# Reading the interface of a minibinder and an Agrobacterium HEPN domain protein

The target was an Apea-like HEPN domain-containing protein from Agrobacterium, possibly a single domain of it. The site was mostly helical, with nonpolar side chains bordered by charged ones and a short acidic loop.

Target sequence: MGKVGYDSLEGILRVTALGEKQPDQFTADVLTYHAALELEMDNLLSLQLPRADKLGDGKLGYTHKIAVLNASWRGNPEDGDKLANALVRFNNLRNSVAHSDRPKEIRGHLTKLRAATDALDGDGDGSATPYRLAVRICAFMGDDPSAKAALKFISQVDDLVNFKLPAALEKALFNEPKAET

Starting minibinder, 65 residues in three helices: SMRFFVDRGAQYIGELARDPENRRLIRALALANVEELRAKERRGTITDDERDELGFYEYVAEELA

Modelled complex:
């Protein structure tokens, strides 16, 4: 039985300590979840557009799919914009790991992705893994109640076994130094 | 569909649940969700979406029994 992932930050640090080596698990995870999010965008486009097949096989890139998805968004326009931003940030992270960018740049992309995902659902988690972030984005895109419950439960389980701070408490601790007058 | 991420999460939970303590805690979490939704069902405030969610949590609790 294969390993169940490892700390994404540890993977990045190992790559930087070893020069141009890539973390096999972190890189593989980011690439895999990016591809899975693209498939979820394809599914959502097929629901939002009457003839999504007319977008052309293999001709629409990831960022073009984001634009069409946002342009065809039927709900609150602000929600469409937030989703588009999160998907863009995931794409930036994926490109950064695929190009073997420096650890500082990869960490920067991951930080921006975390912020964009927090803006979607208001659940801050400064240490969220690429899997957790992809799950939250996927849940925002979908409308199957059982699947959404499953994804939410997975997050609750991950929080339980990792003893993570509540988002509200974490925000209070983060802002305490700035509250001085 | 969200099937890929659900299947990956189920694999993750299944691997965690090989540890008996994790299994017990995960099952307890599923049962807490069941009790919350059954209370809504008793009050008549449960939505159709929440009834689907209840079915999911009941399934998880049974699988981890």
């Amino acid at each position: 039985m294969g390993k169940v992932g490892y700390d994404s930050l540890e993977g990045i640090l190992r790559v930087t300590a070893l020069g141009e080596k890539q973390p096999d698990q972190f890189t593989a995870d980011v690439l895999t979840y990016h591809a899975a999010l693209e498939l979820e965008m394809d599914n959502l486009l097929s629901l939002q557009l009457p003839r999504a097949d007319k977008l052309g096989d293999g001709k629409l890139g990831y960022t073009h799919k984001i634009a069409v998805l946002n342009a065809s968004w039927r709900g609150n326009p602000e929600d469409g914009d937030k989703l588009a931003n999160a998907l863009v940030r995931f794409n930036n992270l994926r490109n950064s790991v695929a190009h073997s960018d420096r650890p500082k740049e990869i960490r920067g992309h991951l930080t921006k992705l975390r912020a964009a995902t927090d803006a979607l659902d208001g659940d801050g988690d400064g240490s969220a893994t690429p899997y957790r972030l992809a799950v939250r984005i996927c849940a925002f895109m979908g409308d199957d109640p059982s699947a959404k419950a499953a994804l939410k439960f997975i997050s609750q389980v991950d929080d339980l076994v990792n003893f993570k701070l509540p988002a509200a408490l974490e925000k209070a601790l983060f802002n305490e130094p700035k509250a001085e007058t | 569909s969200m099937r890929f991420f659900v299947d990956r999460g189920a694999q993750y939970i299944g691997e965690l649940a090989r540890d008996p303590e994790n299994r017990r805690l995960i099952r307890a979490l599923a049962l807490a969700n069941v009790e919350e939704l059954r209370a809504k069902e008793r009050r008549g405030t449960i939505t159709d979406d929440e009834r689907d969610e209840l079915g999911f949590y009941e399934y998880v609790a049974e699988e981890l029994a």

The binder's first helix ran from target Y33, E40 and Y131 toward D158, while its second and third helices met the target around F153. All structures and binding outcomes here were computed rather than measured. Each round made substitutions in the best design so far, called the reference, and a variant was carried forward only if it outranked that reference.

## Round 1: R8Y/G9A

In the first helix, binder R8 hydrogen-bonded to target Y33 and lay against Y131, to which binder G9 made a backbone hydrogen bond. With R8Y/G9A, engagement with the target was predicted to be greatly impaired. The variant could not be placed reliably. Losing the arginine's hydrogen bond or crowding Y131 with a new methyl group could have been responsible.

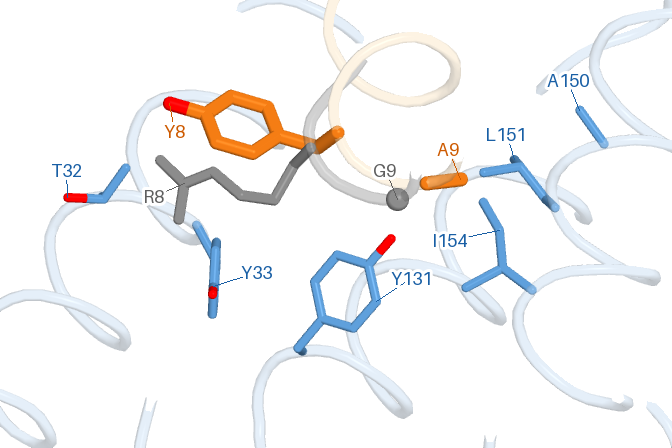
R8Y/G9A laid onto the earlier pose near target Y33 and Y131, with old side chains gray, new ones orange and target residues blue. Throughout, dashed lines are the polar contacts of just the one model drawn; some don't hold up in repeat predictions, and the text doesn't count them.

## Round 2: M2L/Y12E

Binder M2 sat among target C138, G142, A147, K148 and L151, its backbone hydrogen-bonded to E40. Binder Y12 touched target V4 and hydrogen-bonded to D158. Benchmarked against the reference, M2L/Y12E ranked lower for predicted binding. No dependable pose emerged. Glutamate may have been repelled by D158, although the leucine could also have contributed.

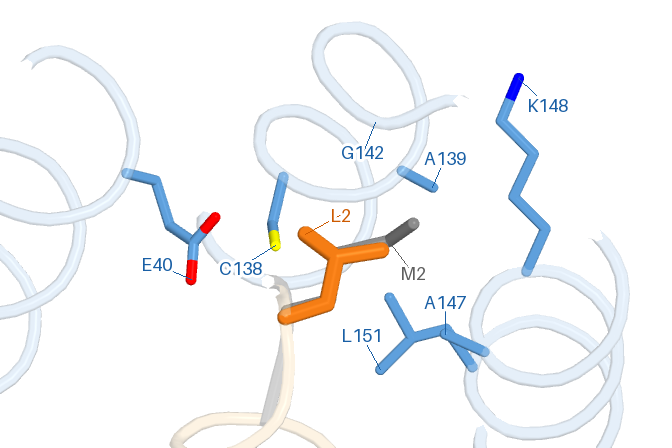
M2L laid onto the earlier pose, near target C138, A147 and L151.

## Round 3: F56W/V60A

In the third helix, binder F56 covered target A149, A150 and F153, and binder V60 also touched F153. Introducing F56W/V60A raised the predicted affinity, and this variant became the reference.

W56 kept the phenylalanine's partners and added target S146, while A60 made no lasting contact. Binder E53 and Y57 newly reached target P145 and A149, respectively. Small alanines leave a shallow surface that suits a broad indole ring, and trimming position 60 may have made room for it, but neither substitution was tested alone.

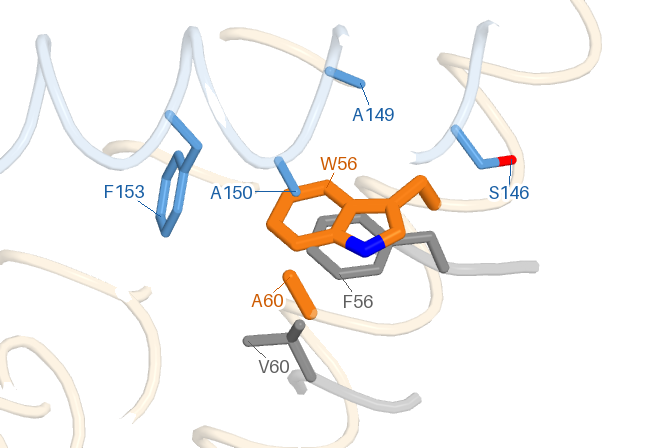
F56W/V60A beside target S146, A149, A150 and F153.

## Round 4: S1L/G9A

The binder's terminal S1 made a backbone hydrogen bond to target E40, and binder G9 now only grazed target Y131 and I154. With S1L/G9A, engagement was expected to be severely impaired. The pose was uncertain. Both variants containing G9A fared very poorly, suggesting little room for a side chain there, though each carried another substitution.

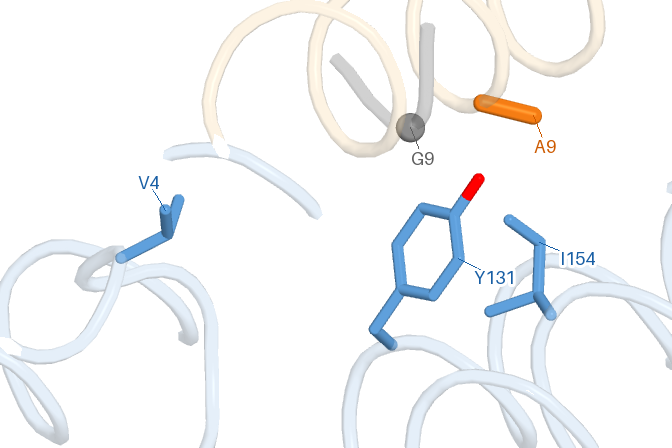
G9A near target V4, Y131 and I154.

## Round 5: F5P/A28V

Binder F5 nestled among target Y33, A36, L37, Y131, A134, V135 and C138, with a backbone hydrogen bond to Y131. Binder A28, in the second helix, brushed target L169. Against the reference, F5P/A28V ranked far lower for computed binding, and no trustworthy pose was found. Proline seemed the likelier cause, since it removed a well-enclosed aromatic ring and can distort a helix.

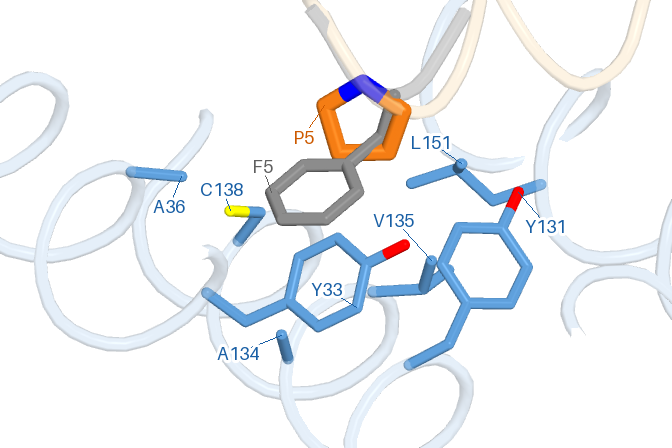
F5P among target Y33, A36, Y131 and C138.

## Round 6: M2W

Binder M2 lay against target C138, G142, D144, A147 and L151, with its backbone bonded to E40. Introducing M2W lowered the modelled affinity. Tryptophan reached target A139 and K148 but gave up D144 and the E40 hydrogen bond, and binder W56 lost target S146. The rigid ring may have fitted only by shifting the binder.

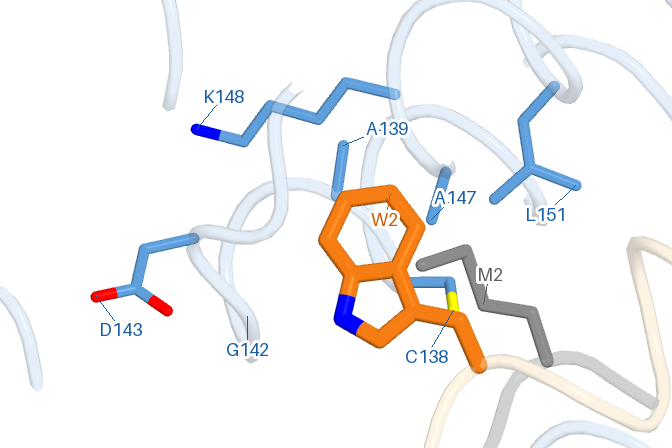
M2W near target C138, A139, K148 and L151.

## Round 7: F5Y

Binder F5 still occupied the largely nonpolar pocket that included target A36, L37, A134 and C138. With F5Y, engagement was predicted to be sharply impaired. The variant had no reliable pose. Tyrosine differs by just a hydroxyl group, so the pocket probably lacked either the space for it or a hydrogen-bond partner to repay its burial.

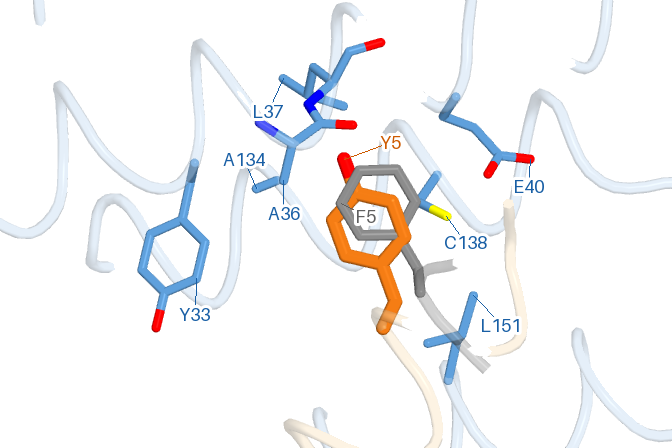
F5Y among target A36, L37, A134 and C138.

## Round 8: M2L/Y57F

Binder M2 rested by target C138, D144 and L151, while binder Y57 leaned on target A149 and F153. Compared with the reference, M2L/Y57F ranked lower for predicted binding.

L2 kept methionine's contacts except D144, and F57 kept the tyrosine's. Binder L29 and L64 gained target L160 and F153, but binder F4 and F5 lost their packing against target Y33 and Y131. As in round 2, branched leucine may have unsettled the first helix, though its effect was not isolated.

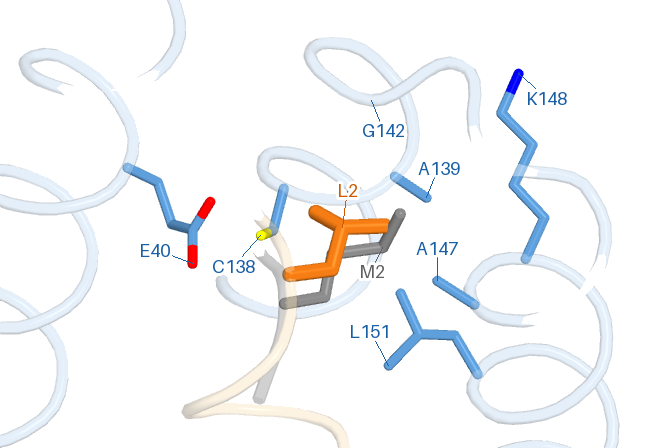
M2L near target E40, C138, A147 and L151.

## Round 9: M2K/F4T

Binder M2 bridged the target's acidic loop and neighbouring helices, and binder F4 lay across target T32, Y33 and A36. Introducing M2K/F4T greatly lowered the computed affinity. No credible pose resulted. Burying a charge near L151 could have been costly despite the acidic neighbours, as could exchanging a ring for a small polar threonine.

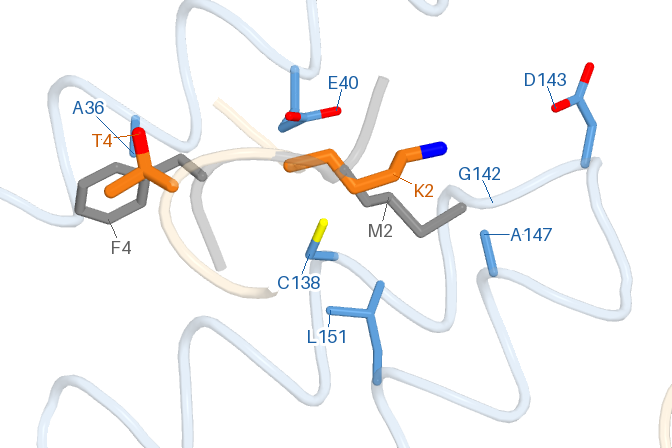
M2K/F4T near target A36, E40, C138 and L151.

## Round 10: I26M

In the second helix, binder I26 touched target F153 and V157. With I26M, engagement was predicted to be enhanced, and the variant became the reference. M26 retained only V157, while binder L64 came into contact with F153. Flexible methionine may have let the helices settle differently, but the contacts alone did not explain the gain.

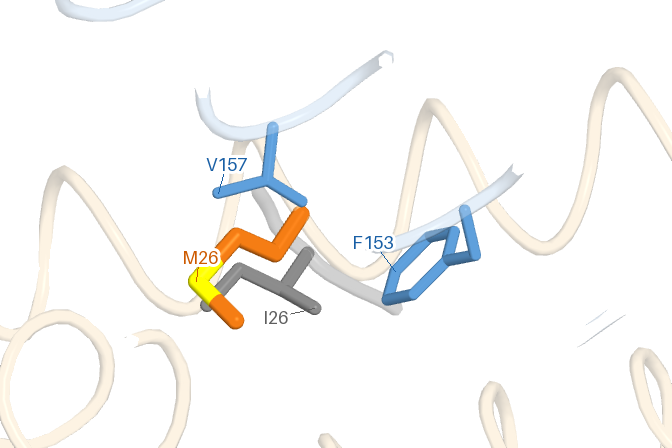
I26M beside target F153 and V157.

## Round 11: F4M

Binder F4 covered target T32, Y33 and A36. Benchmarked against the new reference, F4M ranked far lower for predicted binding. M4 reached only A36, and binder R8 no longer rested on target Y131. Hydrophobicity alone was apparently insufficient here, and the flat ring probably both covered this patch and steadied its neighbours.

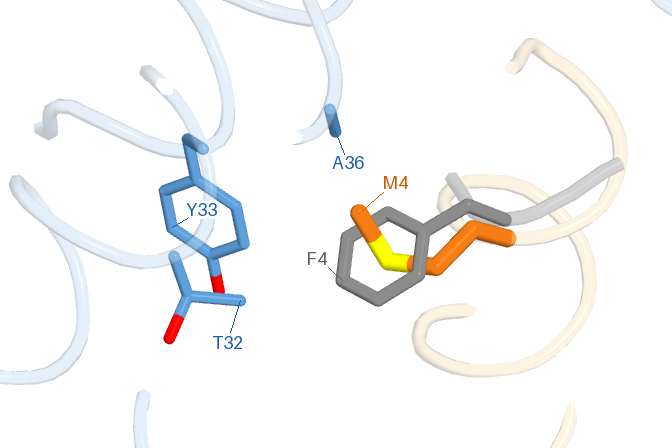
F4M beside target T32, Y33 and A36.

## Round 12: D49W

Binder D49, in the third helix, touched target P145. Introducing D49W lowered the expected affinity. Tryptophan kept P145 and spread onto target D143, D144 and K148. The wider contact may have been a liability, because charged groups shielded from water need compensating polar partners.

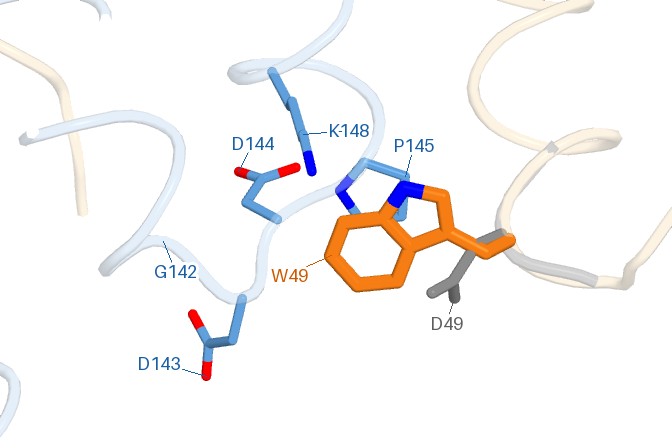
D49W near target D143, D144, P145 and K148, with the old binder laid onto the new pose.

## Round 13: Y57W

Binder Y57 lay against target A149 and F153. With Y57W, engagement was predicted to be impaired. W57 kept both partners and added target K152, but binder A30 lost touch with F153. The larger ring may have disturbed how the second and third helices shared that target side chain.

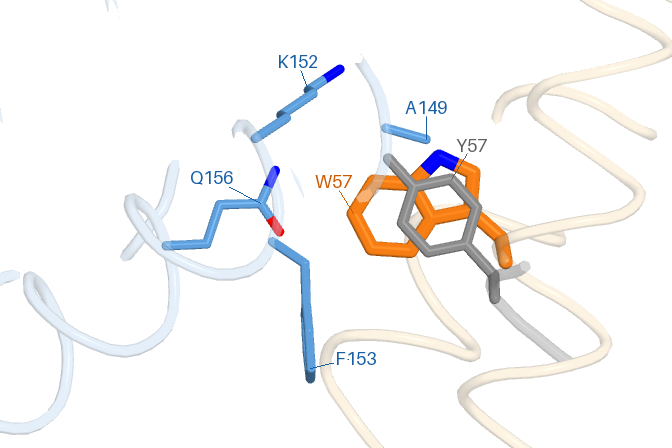
Y57W near target A149, K152, F153 and Q156.

## Round 14: M2Y/M26L

Binder M2 contacted target C138, G142, D144, A147, K148 and L151, and binder M26 touched target V157. Against the reference, M2Y/M26L ranked far lower for modelled binding.

Y2 formed hydrogen bonds to the backbone of target G142 and D143 but lost D144 and K148, while L26 kept V157. Binder Y12 gained target L9 yet lost its hydrogen bond to D158, and binder V6 and R8 parted from target A147 and Y131. Tyrosine may have displaced the first helix, although M26L could not be excluded as a cause.

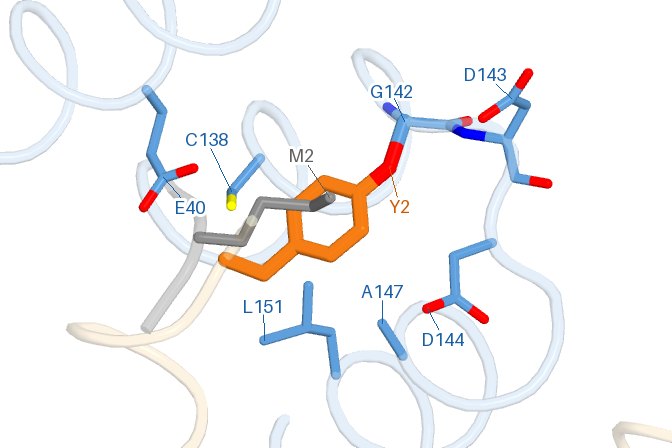
M2Y near target E40, G142, D143 and L151.

## Round 15: A10M/E53Q

Binder A10, in the first helix, scarcely reached target I154, and binder E53, in the third, touched target P145 and A149. Introducing A10M/E53Q raised the predicted affinity, and the pair entered the reference.

M10 now rested against I154, while Q53 kept the glutamate's contacts. Methionine plausibly filled a nonpolar gap, and neutral glutamine may have eased repulsion from the acidic loop. Their contributions could not be separated.

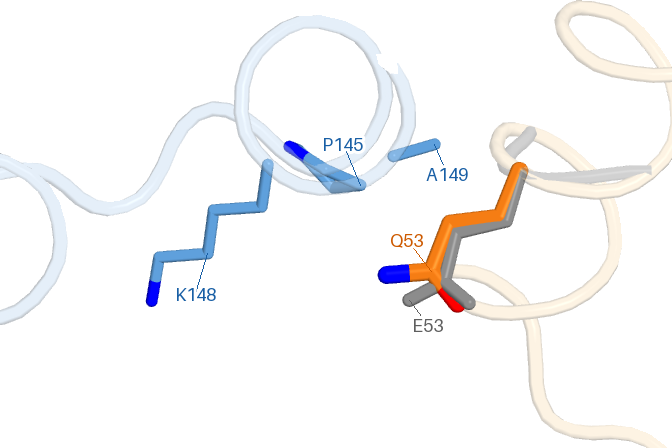
E53Q near target P145, K148 and A149, with the old binder laid onto the new pose.

## Round 16: W56Q

Binder W56 spanned target S146, A149, A150 and F153. Compared with the reference, W56Q ranked lower for computed binding. Q56 retained only S146, and binder Q53 and Y57 lost target P145 and A149, respectively. Even distant binder M2 lost its hydrogen bond to target E40, while gaining A139. A broad ring probably helped seat the third helix in a way polar glutamine could not.

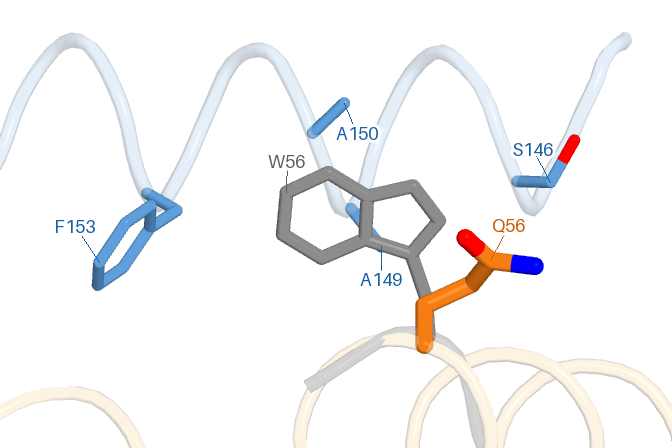
W56Q beside target S146, A149, A150 and F153.

## What this target wanted from a binder

The best design came from round 15 and carried A10M/I26M/E53Q/F56W/V60A. It ranked far above the start for predicted binding, and its interface was modelled with confidence.

Final sequence: SMRFFVDRGMQYIGELARDPENRRLMRALALANVEELRAKERRGTITDDERDQLGWYEYAAEELA

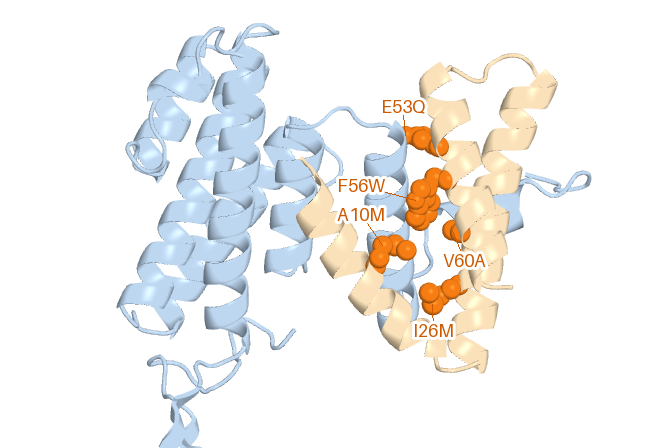
The final complex, with the target pale blue, the binder pale orange and side chains that differ from the start as orange spheres.

In the binder's first helix, the predictions favored phenylalanine at position 5, in the pocket by target L37 and A134, and at position 4, over target T32 and Y33. They preferred flexible methionine at position 2. Evidence from paired substitutions also supported keeping binder R8 and Y12 for their hydrogen bonds, glycine at 9, and methionine at 10 against target I154.

Around target A149, F153 and V157, they favored binder methionine at 26, tyrosine at 57, and tryptophan at 56 together with alanine at 60. Neutral Q53, introduced alongside M10, sat by target P145.

The predictions argued against a hydroxyl or proline at binder position 5, against removing the rings at 4 or 56, and against tryptophan at 2, 49 or 57. Added bulk tended to be favored where it met small or nonpolar target residues, and disfavored where it covered charges or cost existing contacts.